User: The target is an ACT domain-containing protein from Pseudonocardia sulfidoxydans, and the binder is a nanobody. Both chains are numbered sequentially.
Target sequence: MTALLSDRAAAPAVTYPSHRRVTAYVAGGLDGVLRVVTMLRGRRYKVRDLSVEVCDGVVESVVSCTVALTADEAALLVERLRRMPAVVSAEQV
Starting nanobody: QVQLQESGGGLVQAGGSLRLSCAASGSLISKNPITWYRQAPGKQREWVATMSADGGTAYASSVEGRFTLSRDNAKNTVYLQMNSLKPEDTAVYYCNLFLGGRRYWGQGTQVTVSS

Predicted structure:
Amino acid sequence: MTALLSDRAAAPAVTYPSHRRVTAYVAGGLDGVLRVVTMLRGRRYKVRDLSVEVCDGVVESVVSCTVALTADEAALLVERLRRMPAVVSAEQV
Amino acid sequence: QVQLQESGGGLVQAGGSLRLSCAASGSLISKNPITWYRQAPGKQREWVATMSADGGTAYASSVEGRFTLSRDNAKNTVYLQMNSLKPEDTAVYYCNLFLGGRRYWGQGTQVTVSS
Repeated sequence: MTALLSDRAAAPAVTYPSHRRVTAYVAGGLDGVLRVVTMLRGRRYKVRDLSVEVCDGVVESVVSCTVALTADEAALLVERLRRMPAVVSAEQV
Repeated sequence: QVQLQESGGGLVQAGGSLRLSCAASGSLISKNPITWYRQAPGKQREWVATMSADGGTAYASSVEGRFTLSRDNAKNTVYLQMNSLKPEDTAVYYCNLFLGGRRYWGQGTQVTVSS
């Protein structure tokens, strides 16, 4: 009787967007930052809490934002960032 | 285990060419950006060029048109072809991988360009 009361076959598969923090490290100063922000806008990500530390010259700029995404969508965003020119690294936090 | 090894540096006259190699452990170069930096004596380390995971490239303005990135995934190696070298390109060149919130550097390879 116990196993029938815990019927997992009836439970819906649950994948919800949640607010996820993504960070990109970008070379090329403000021009690099612009490329990342332009991609986020062009792909219509719902970006919140965007923070940018622009560093010219020898260190990377940092672009961080919160985006409402499922786990799979967040993984895709990170992979997109890693494929962009001048993006040195990207990760979900 | 992340391991990076640079090679191919040396002494060359201005206008000459060198090809640097960055060999990485595992399959890291096909899955992560690989970046070249350089450091001249008394200066901060500066960005030179980045190869993205899908093979896209970006270059610092000081080297664009003279330096070219390429890679060989079977050898897990990224190459930096440096043409039209100038004395101001004299530096130790490092490759770098930034993974899991940490930077991984090779030991560096010296490039010296004489006038």
Every structure and outcome here is computed: designs are ranked by predicted interface scores, not by measured affinity. The first variant combines two CDR2 swaps, A53T and G56N. How does it compare with the start?

Expert: Predicted binding is stronger, so T53 and N56 both enter the working design. In the start, A53 shares a backbone-to-backbone hydrogen bond with the target's R82, and G56 has no steady contact. T53 keeps that bond, and its side chain adds another to the backbone of R82. N56 now bonds through its side chain to the backbone of the target's R83 and rests against P85. F98 loses a backbone hydrogen bond to S89, so the gain is not free. A likely reason for it is that two polar side chains now reach backbone groups that alanine and glycine could not. The pair was tested together, so neither swap can claim the credit.

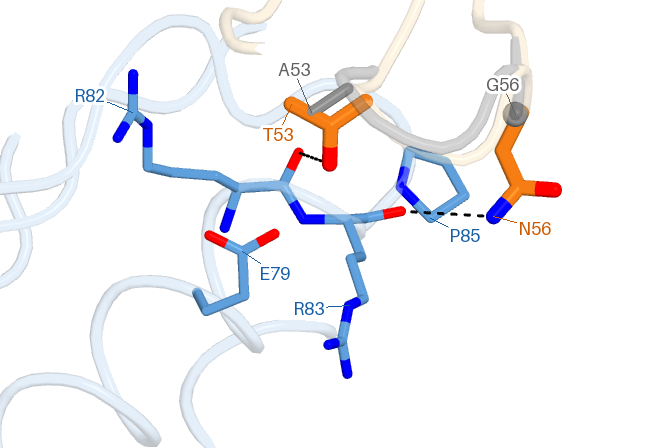
Close-up of A53T and G56N near target residues E79, R82, R83 and P85, with old side chains in gray, new ones in orange and the target's residues in blue. These views use one predicted model apiece and draw its polar contacts as dashes; the text goes by what most predictions agree on, which may be fewer bonds.

User: Next, T35S in CDR1 together with F98L in CDR3. What do those two positions do, and what happens?

Expert: This variant is far inferior by the predicted score, and the working design stays as it was. Before the swaps, T35 lies against the target's V88, and F98 covers V88 and S89 on the same strand. Afterwards the model finds no reliable placement for either new residue. Both swaps trim side chains that face V88, so lost contact area is a plausible cause, though the pair doesn't show which loss matters more.

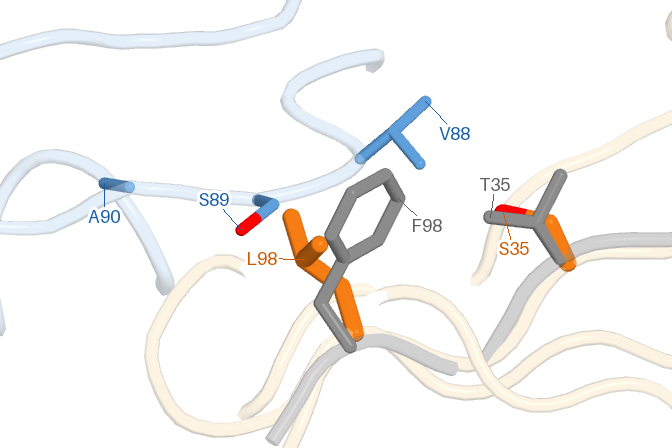
Close-up of F98L and T35S, with the variant laid onto the earlier design's pose, near target residues V88, S89 and A90.

User: Now a single swap in CDR2, S52Y. S52 is small, so what does the larger, aromatic tyrosine do there?

Expert: It is predicted to destabilize the complex severely, and S52 stays. That serine sits close to the target's R83, touching it and hydrogen-bonding through its side chain to the R83 backbone. With Y52 the model no longer commits to a binding arrangement. Tyrosine also carries a hydroxyl, so polarity alone is not the issue; the inference is that its bulk doesn't fit where serine did.

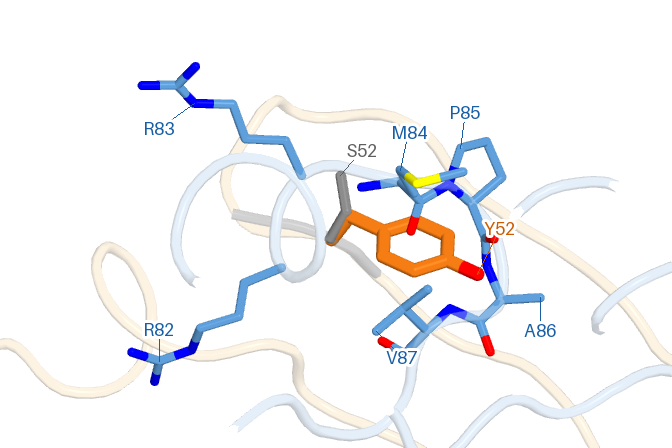
Close-up of S52Y, with the variant laid onto the earlier design's pose, near target residues R82, R83, M84, P85, A86 and V87.

User: Back to CDR3: F98L again, this time with R103F. What does R103 contribute, and how does the pair fare?

Expert: Predicted binding is much weaker, and neither swap is kept. R103 forms a salt bridge with the target's E60, while F98 covers V88 and S89. Neither replacement gets a dependable position in the model. Phenylalanine has no charge to offer E60, which probably hurts, but F98L is present too and the two effects can't be separated.

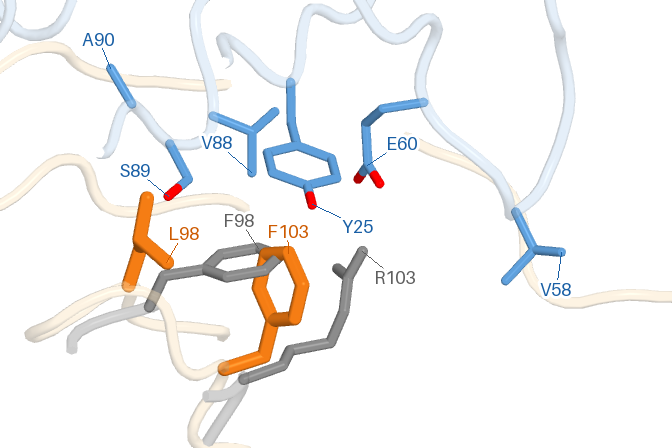
Close-up of F98L and R103F, with the variant laid onto the earlier design's pose, near target residues Y25, V58, E60, V88, S89 and A90.

User: What about D54A, a lone swap in CDR2?

Expert: The swap is expected to reduce affinity sharply, so D54 remains. In the working design, D54 lies along the target's R83 and pairs with it in a salt bridge. Alanine is short and uncharged, and the model can't place it with any assurance. The simplest inference is that this version of the design leans on the attraction between the aspartate and R83.

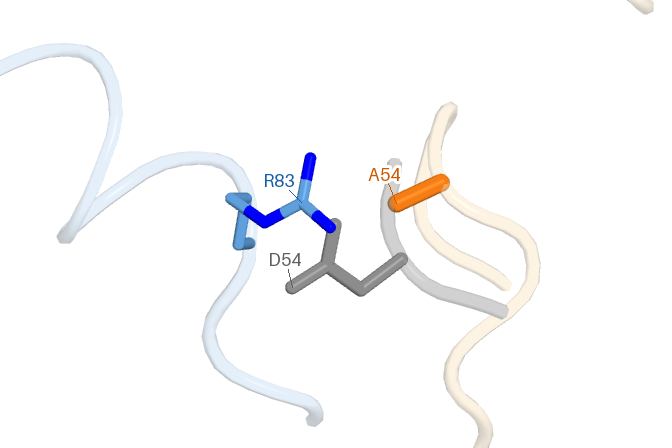
Close-up of D54A near target residue R83.

User: Then P33M in CDR1 with N56L in CDR2, which replaces the asparagine that came in earlier. Does added hydrophobic bulk help?

Expert: By the predicted score it is greatly inferior, and P33 and N56 stay. P33 sits against the target's R82 and V88; N56 hydrogen-bonds to the R83 backbone and rests on P85. The model has no trustworthy pose for M33 or L56. Leucine can't make the hydrogen bond that asparagine makes, which is one plausible cost, but the longer methionine may matter as well.

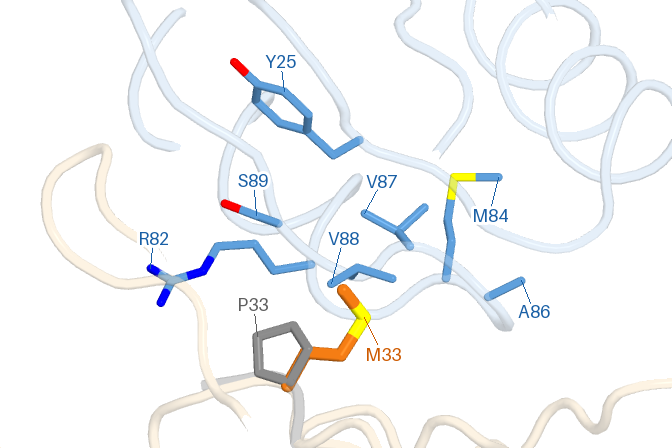
Close-up of P33M, with the variant laid onto the earlier design's pose, near target residues Y25, R82, M84, A86, V87, V88 and S89.

User: P33 can also be made smaller. How does P33A do alongside S52N?

Expert: Predicted binding is weaker, though the drop is not among the large ones, and the working design is unchanged. A33 still touches V88 but no longer reaches R82. N52 does what S52 did, contacting R83 and hydrogen-bonding to its backbone. Elsewhere, the framework residue W47 picks up the target's G28, while T53 loses its backbone-to-backbone bond with R82. Thinner contact around R82 may explain the decline, but the pairing leaves open which swap is responsible.

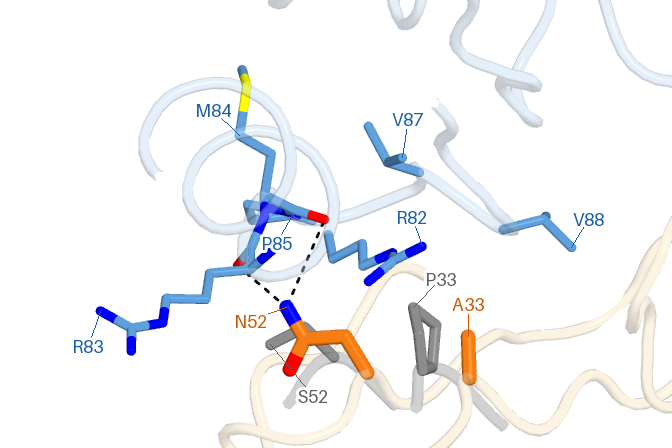
Close-up of S52N and P33A near target residues R82, R83, M84, P85, V87 and V88.

User: At position 54, what if the replacement is hydrophobic but larger than alanine? Take D54V on its own.

Expert: This one is predicted to destabilize the complex by a wide margin, and D54 is retained. As with alanine, the swap removes the negative charge that pairs with the target's R83, and the model gives V54 no settled position. Valine's extra size doesn't make up for the change here, which fits the idea that the charge matters in this version of the design.

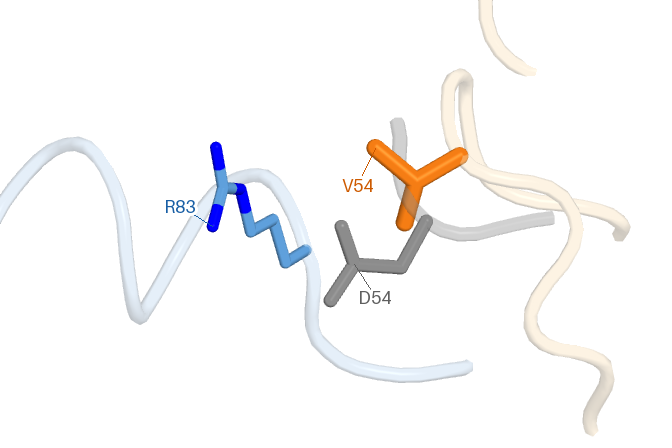
Close-up of D54V near target residue R83.

User: Next come two CDR1 swaps, K31A and T35E. What are those residues doing?

Expert: The variant is far weaker in predicted binding, so K31 and T35 both stay. K31 makes only slight contact with the target's R82, whereas T35 lies against V88. Neither replacement is placed with confidence. Putting a charged glutamate where threonine met a hydrophobic valine is a likely problem, although K31A came with it and its share is unknown.

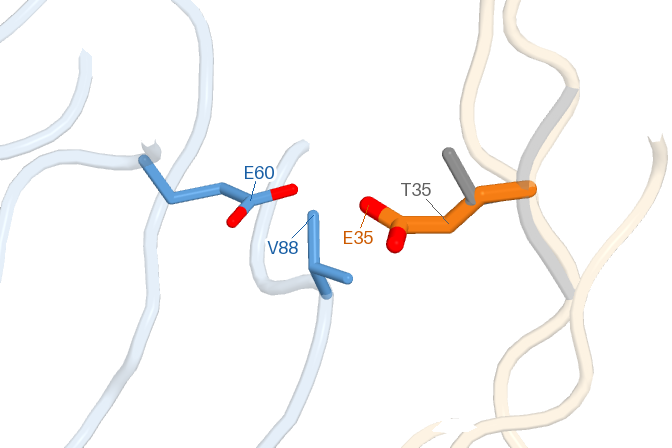
Close-up of T35E, with the variant laid onto the earlier design's pose, near target residues E60 and V88.

User: Two CDR3 swaps now: G101R, which adds a positive charge, and R103N, which removes one. Where does that leave the interface?

Expert: Predicted binding is improved, and R101 and N103 join the working design. G101 had only a marginal contact with the target's E91. R101 forms a salt bridge with E91 and both touches and hydrogen-bonds to Y25. At 103, the salt bridge with E60 gives way to a hydrogen bond from N103 to the same residue.

The rest of the interface shifts too. Y37 gains V58, W47 gains G28 and T50 gains A86, while P33 loses R82, Y37 loses its hydrogen bond to E60, and T53 loses its backbone bond with R82. A reasonable inference is that a positive charge is well used beside E91, but the swaps came as a pair and share the result.

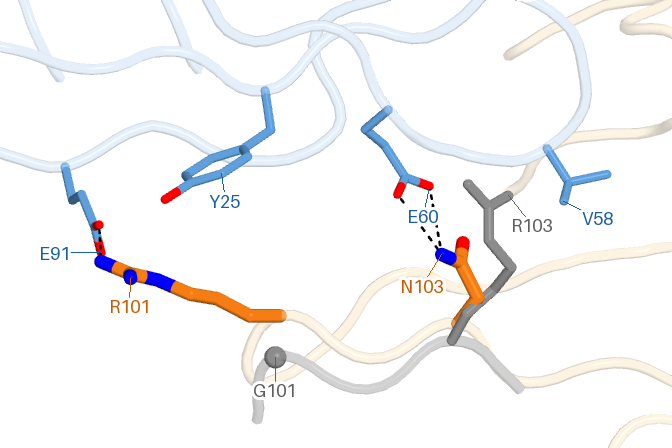
Close-up of G101R and R103N, with the old binder laid onto the new pose, near target residues Y25, V58, E60 and E91.

User: L28N is in CDR1. Does that position touch the target at all?

Expert: Predicted binding is reduced, by a moderate amount, and L28 stays. Neither L28 nor N28 has a steady contact with the target, so the contacts don't explain the result. An effect within the nanobody itself is possible, but nothing here demonstrates one.

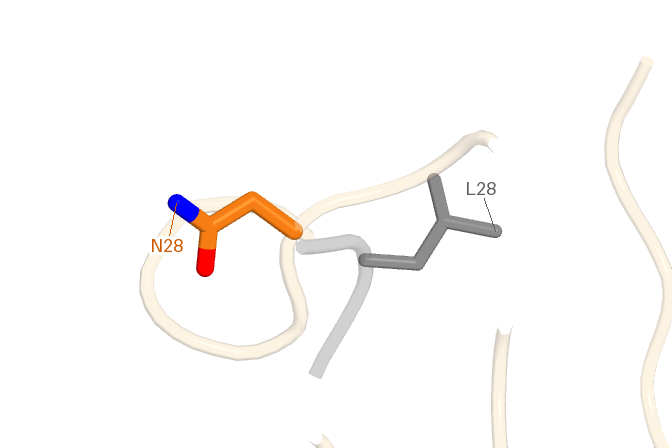
Close-up of L28N, with no target residue near enough to be drawn.

User: S52N returns, now paired with N103H in CDR3. Do the hydrogen bonds survive?

Expert: They do, yet the variant is expected to bind far less strongly, and it is set aside. N52 keeps the bond to the backbone of the target's R83 and touches R83 and P85. H103 keeps a hydrogen bond to E60, rests against it, and adds a bond to the V58 backbone. The one listed loss is F98's contact with Y25. That seems small beside so large a drop, so the contacts leave most of it unexplained. More contacts need not mean a better prediction.

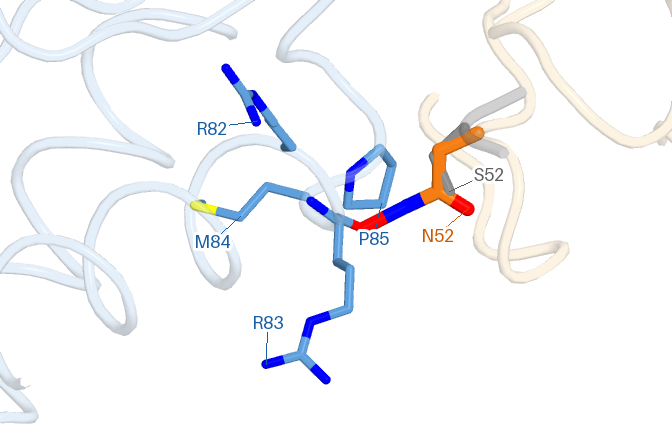
Close-up of S52N near target residues R82, R83, M84 and P85.

User: What if CDR3 becomes more aromatic, with F98W and N103Y?

Expert: It is heavily inferior by the predicted score, and F98 and N103 remain. F98 now spans the target's Y25, E60, V88 and S89, and N103 hydrogen-bonds to E60. With W98 and Y103, neither side chain has a firm modelled position. Both are bulkier than what they replace, so crowding is a fair guess, with the blame impossible to divide.

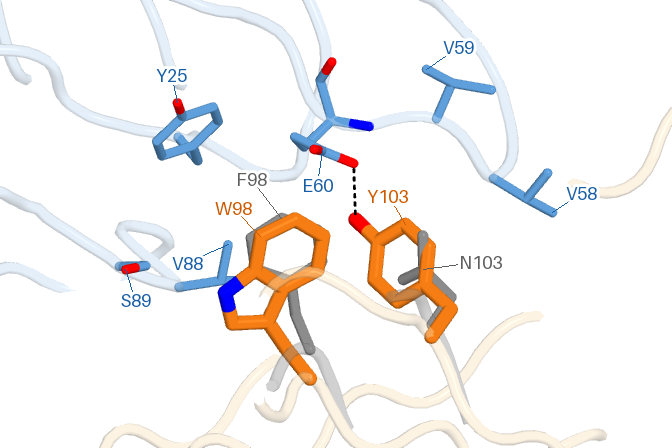
Close-up of F98W and N103Y near target residues Y25, V58, V59, E60, V88 and S89.

User: In CDR2, D54E keeps the negative charge and A58I adds hydrophobic size. How does that pair do?

Expert: The complex is predicted to be much less stable, so D54 and A58 stay. D54 pairs with the target's R83, and A58 nestles against P85 and A86. The model settles on no pose for E54 or I58. Since glutamate retains the charge, a charge argument doesn't cover this case; the added length at 54, the added bulk at 58, or both may fit poorly.

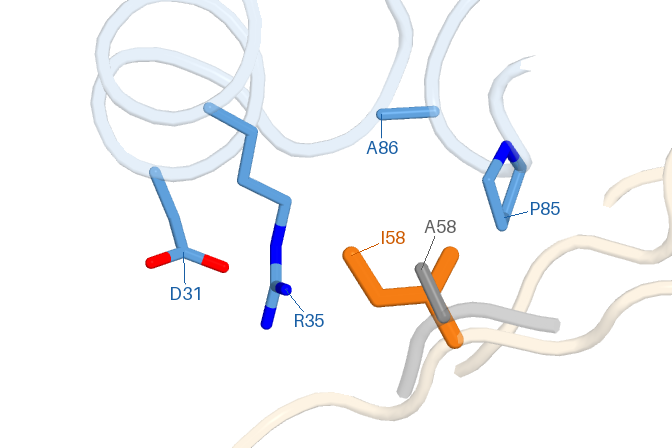
Close-up of A58I near target residues D31, R35, P85 and A86.

User: And the polar direction: A58E with F98S?

Expert: Predicted binding falls steeply, and neither swap is carried forward. A58 meets P85 and A86, while F98 covers Y25, E60, V88 and S89. No convincing placement emerges for E58 or S98. Serine is far too small to fill phenylalanine's role, and a charge gains little beside proline and alanine; either could plausibly contribute.

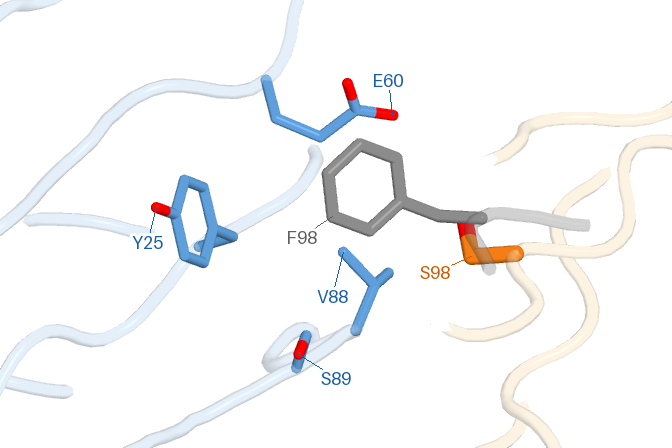
Close-up of F98S, with the variant laid onto the earlier design's pose, near target residues Y25, E60, V88 and S89.

User: Now S52H together with R101A, which takes away the arginine gained earlier. What is at stake?

Expert: This pair is expected to reduce affinity drastically, so S52 and R101 are kept. S52 hydrogen-bonds to the backbone of the target's R83. R101 holds E91 by a salt bridge and also engages Y25. Alanine can do neither of those jobs, which is a probable cost, while histidine is much larger than serine. The model trusts no position for either newcomer, and the test can't apportion the damage.

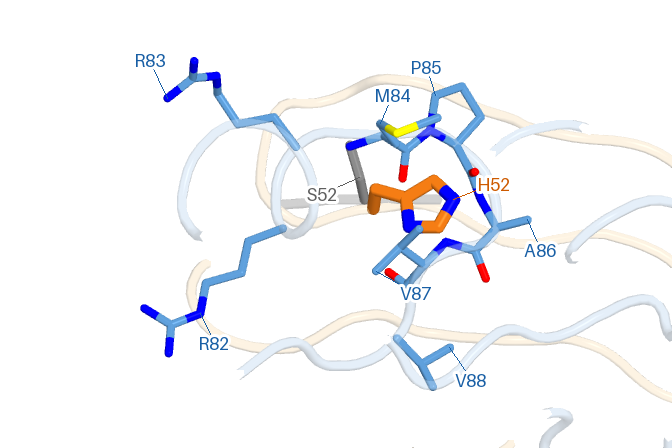
Close-up of S52H, with the variant laid onto the earlier design's pose, near target residues R82, R83, M84, P85, A86, V87 and V88.

User: D54V again, but now the working design carries R101 and N103. Is the answer the same?

Expert: No: this time predicted binding is stronger, and V54 replaces D54 in the working design. The salt bridge with the target's R83 is gone, but V54 still lies against that residue, presumably along the nonpolar part of its side chain. The identical swap scored far worse before G101R and R103N, so its predicted value depends on its surroundings. The contacts don't show how those CDR3 changes alter the outcome.

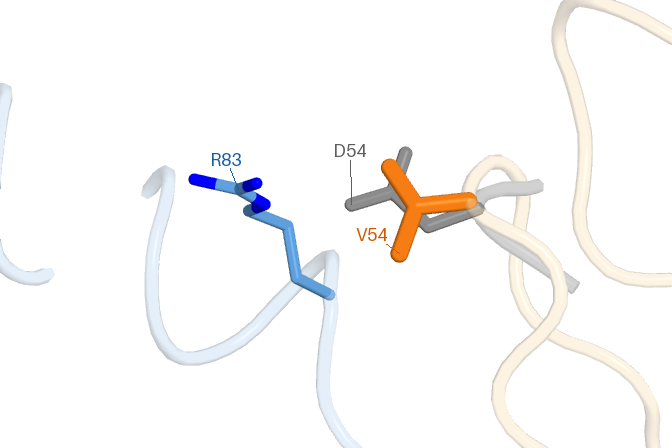
Close-up of D54V near target residue R83.

User: If a hydrophobic residue is accepted at 54, consider V54W, tested with F98I.

Expert: Predicted binding is far weaker, and V54 and F98 stay. V54 rests on R83, and F98 covers Y25, E60, V88 and S89. Neither W54 nor I98 receives a credible pose. Tryptophan is much bulkier than valine and isoleucine lacks an aromatic ring, so either change could be at fault.

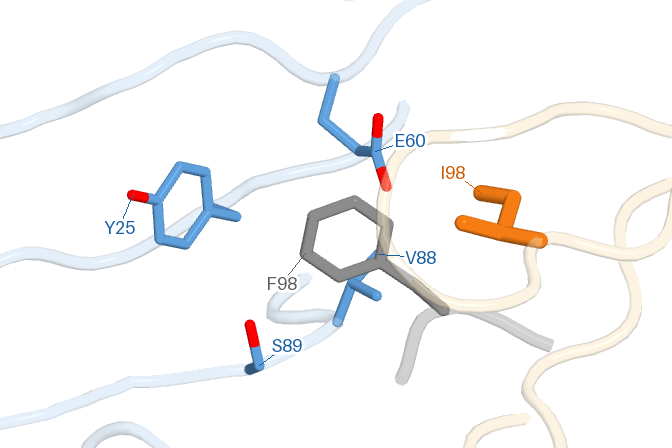
Close-up of F98I near target residues Y25, E60, V88 and S89.

User: Which design stands best at the end, and what separates it from the start?

Expert: The best is the working design with A53T, G56N, G101R, R103N and D54V. It is predicted to bind far more strongly than the start, and its modelled interface is confident.
Best design: QVQLQESGGGLVQAGGSLRLSCAASGSLISKNPITWYRQAPGKQREWVATMSTVGNTAYASSVEGRFTLSRDNAKNTVYLQMNSLKPEDTAVYYCNLFLGRRNYWGQGTQVTVSS

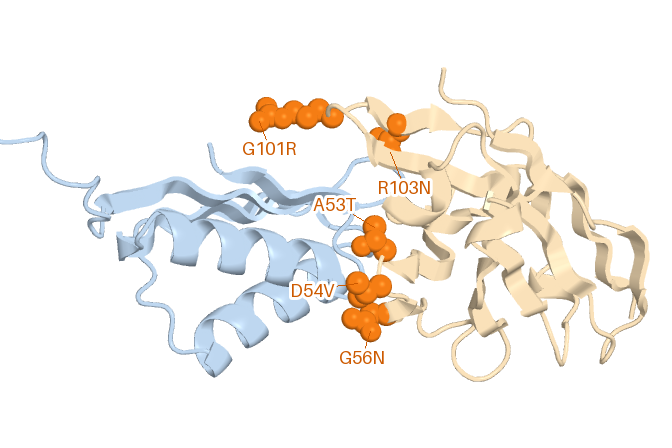
The whole final complex, with the target in pale blue, the binder in pale orange, and the side chains that differ from the start as orange spheres.

User: So what does this target want from a binder?

Expert: The predictions favor a phenylalanine at 98, set against Y25, E60, V88 and S89. Leucine, isoleucine, tryptophan and serine all scored far worse there, though always alongside another swap. Nearby, they favor a positive charge at 101 to meet E91 and Y25, and a modest polar residue at 103 to hydrogen-bond with E60. The evidence for 101 and 103 is also from paired swaps.

Around R82, R83 and P85, CDR2 does best with compact side chains. S52 and N56 bond to the R83 backbone. Tyrosine at 52 failed on its own, while asparagine there kept the bond but appeared only in weaker pairs. Position 54 depends on context: aspartate served the earlier design, and valine is preferred once R101 and N103 are present. A58 suits the small surface of P85 and A86, and neither a larger hydrophobic residue nor a charged one worked in the pairs tried.

In CDR1, P33 and T35 sit against V88, and no replacement tested at either helped. The framework residues Y37, R45 and W105 cover V58, while W47 covers A27 and G28; none of these four was varied, so their importance is inferred from contacts alone.

What to avoid, by these predictions, is bulk at 52, loss of the phenylalanine at 98, and a charge facing V88. It is also unwise to judge a swap by its contact list alone, or to assume that its result will carry over once neighboring residues change.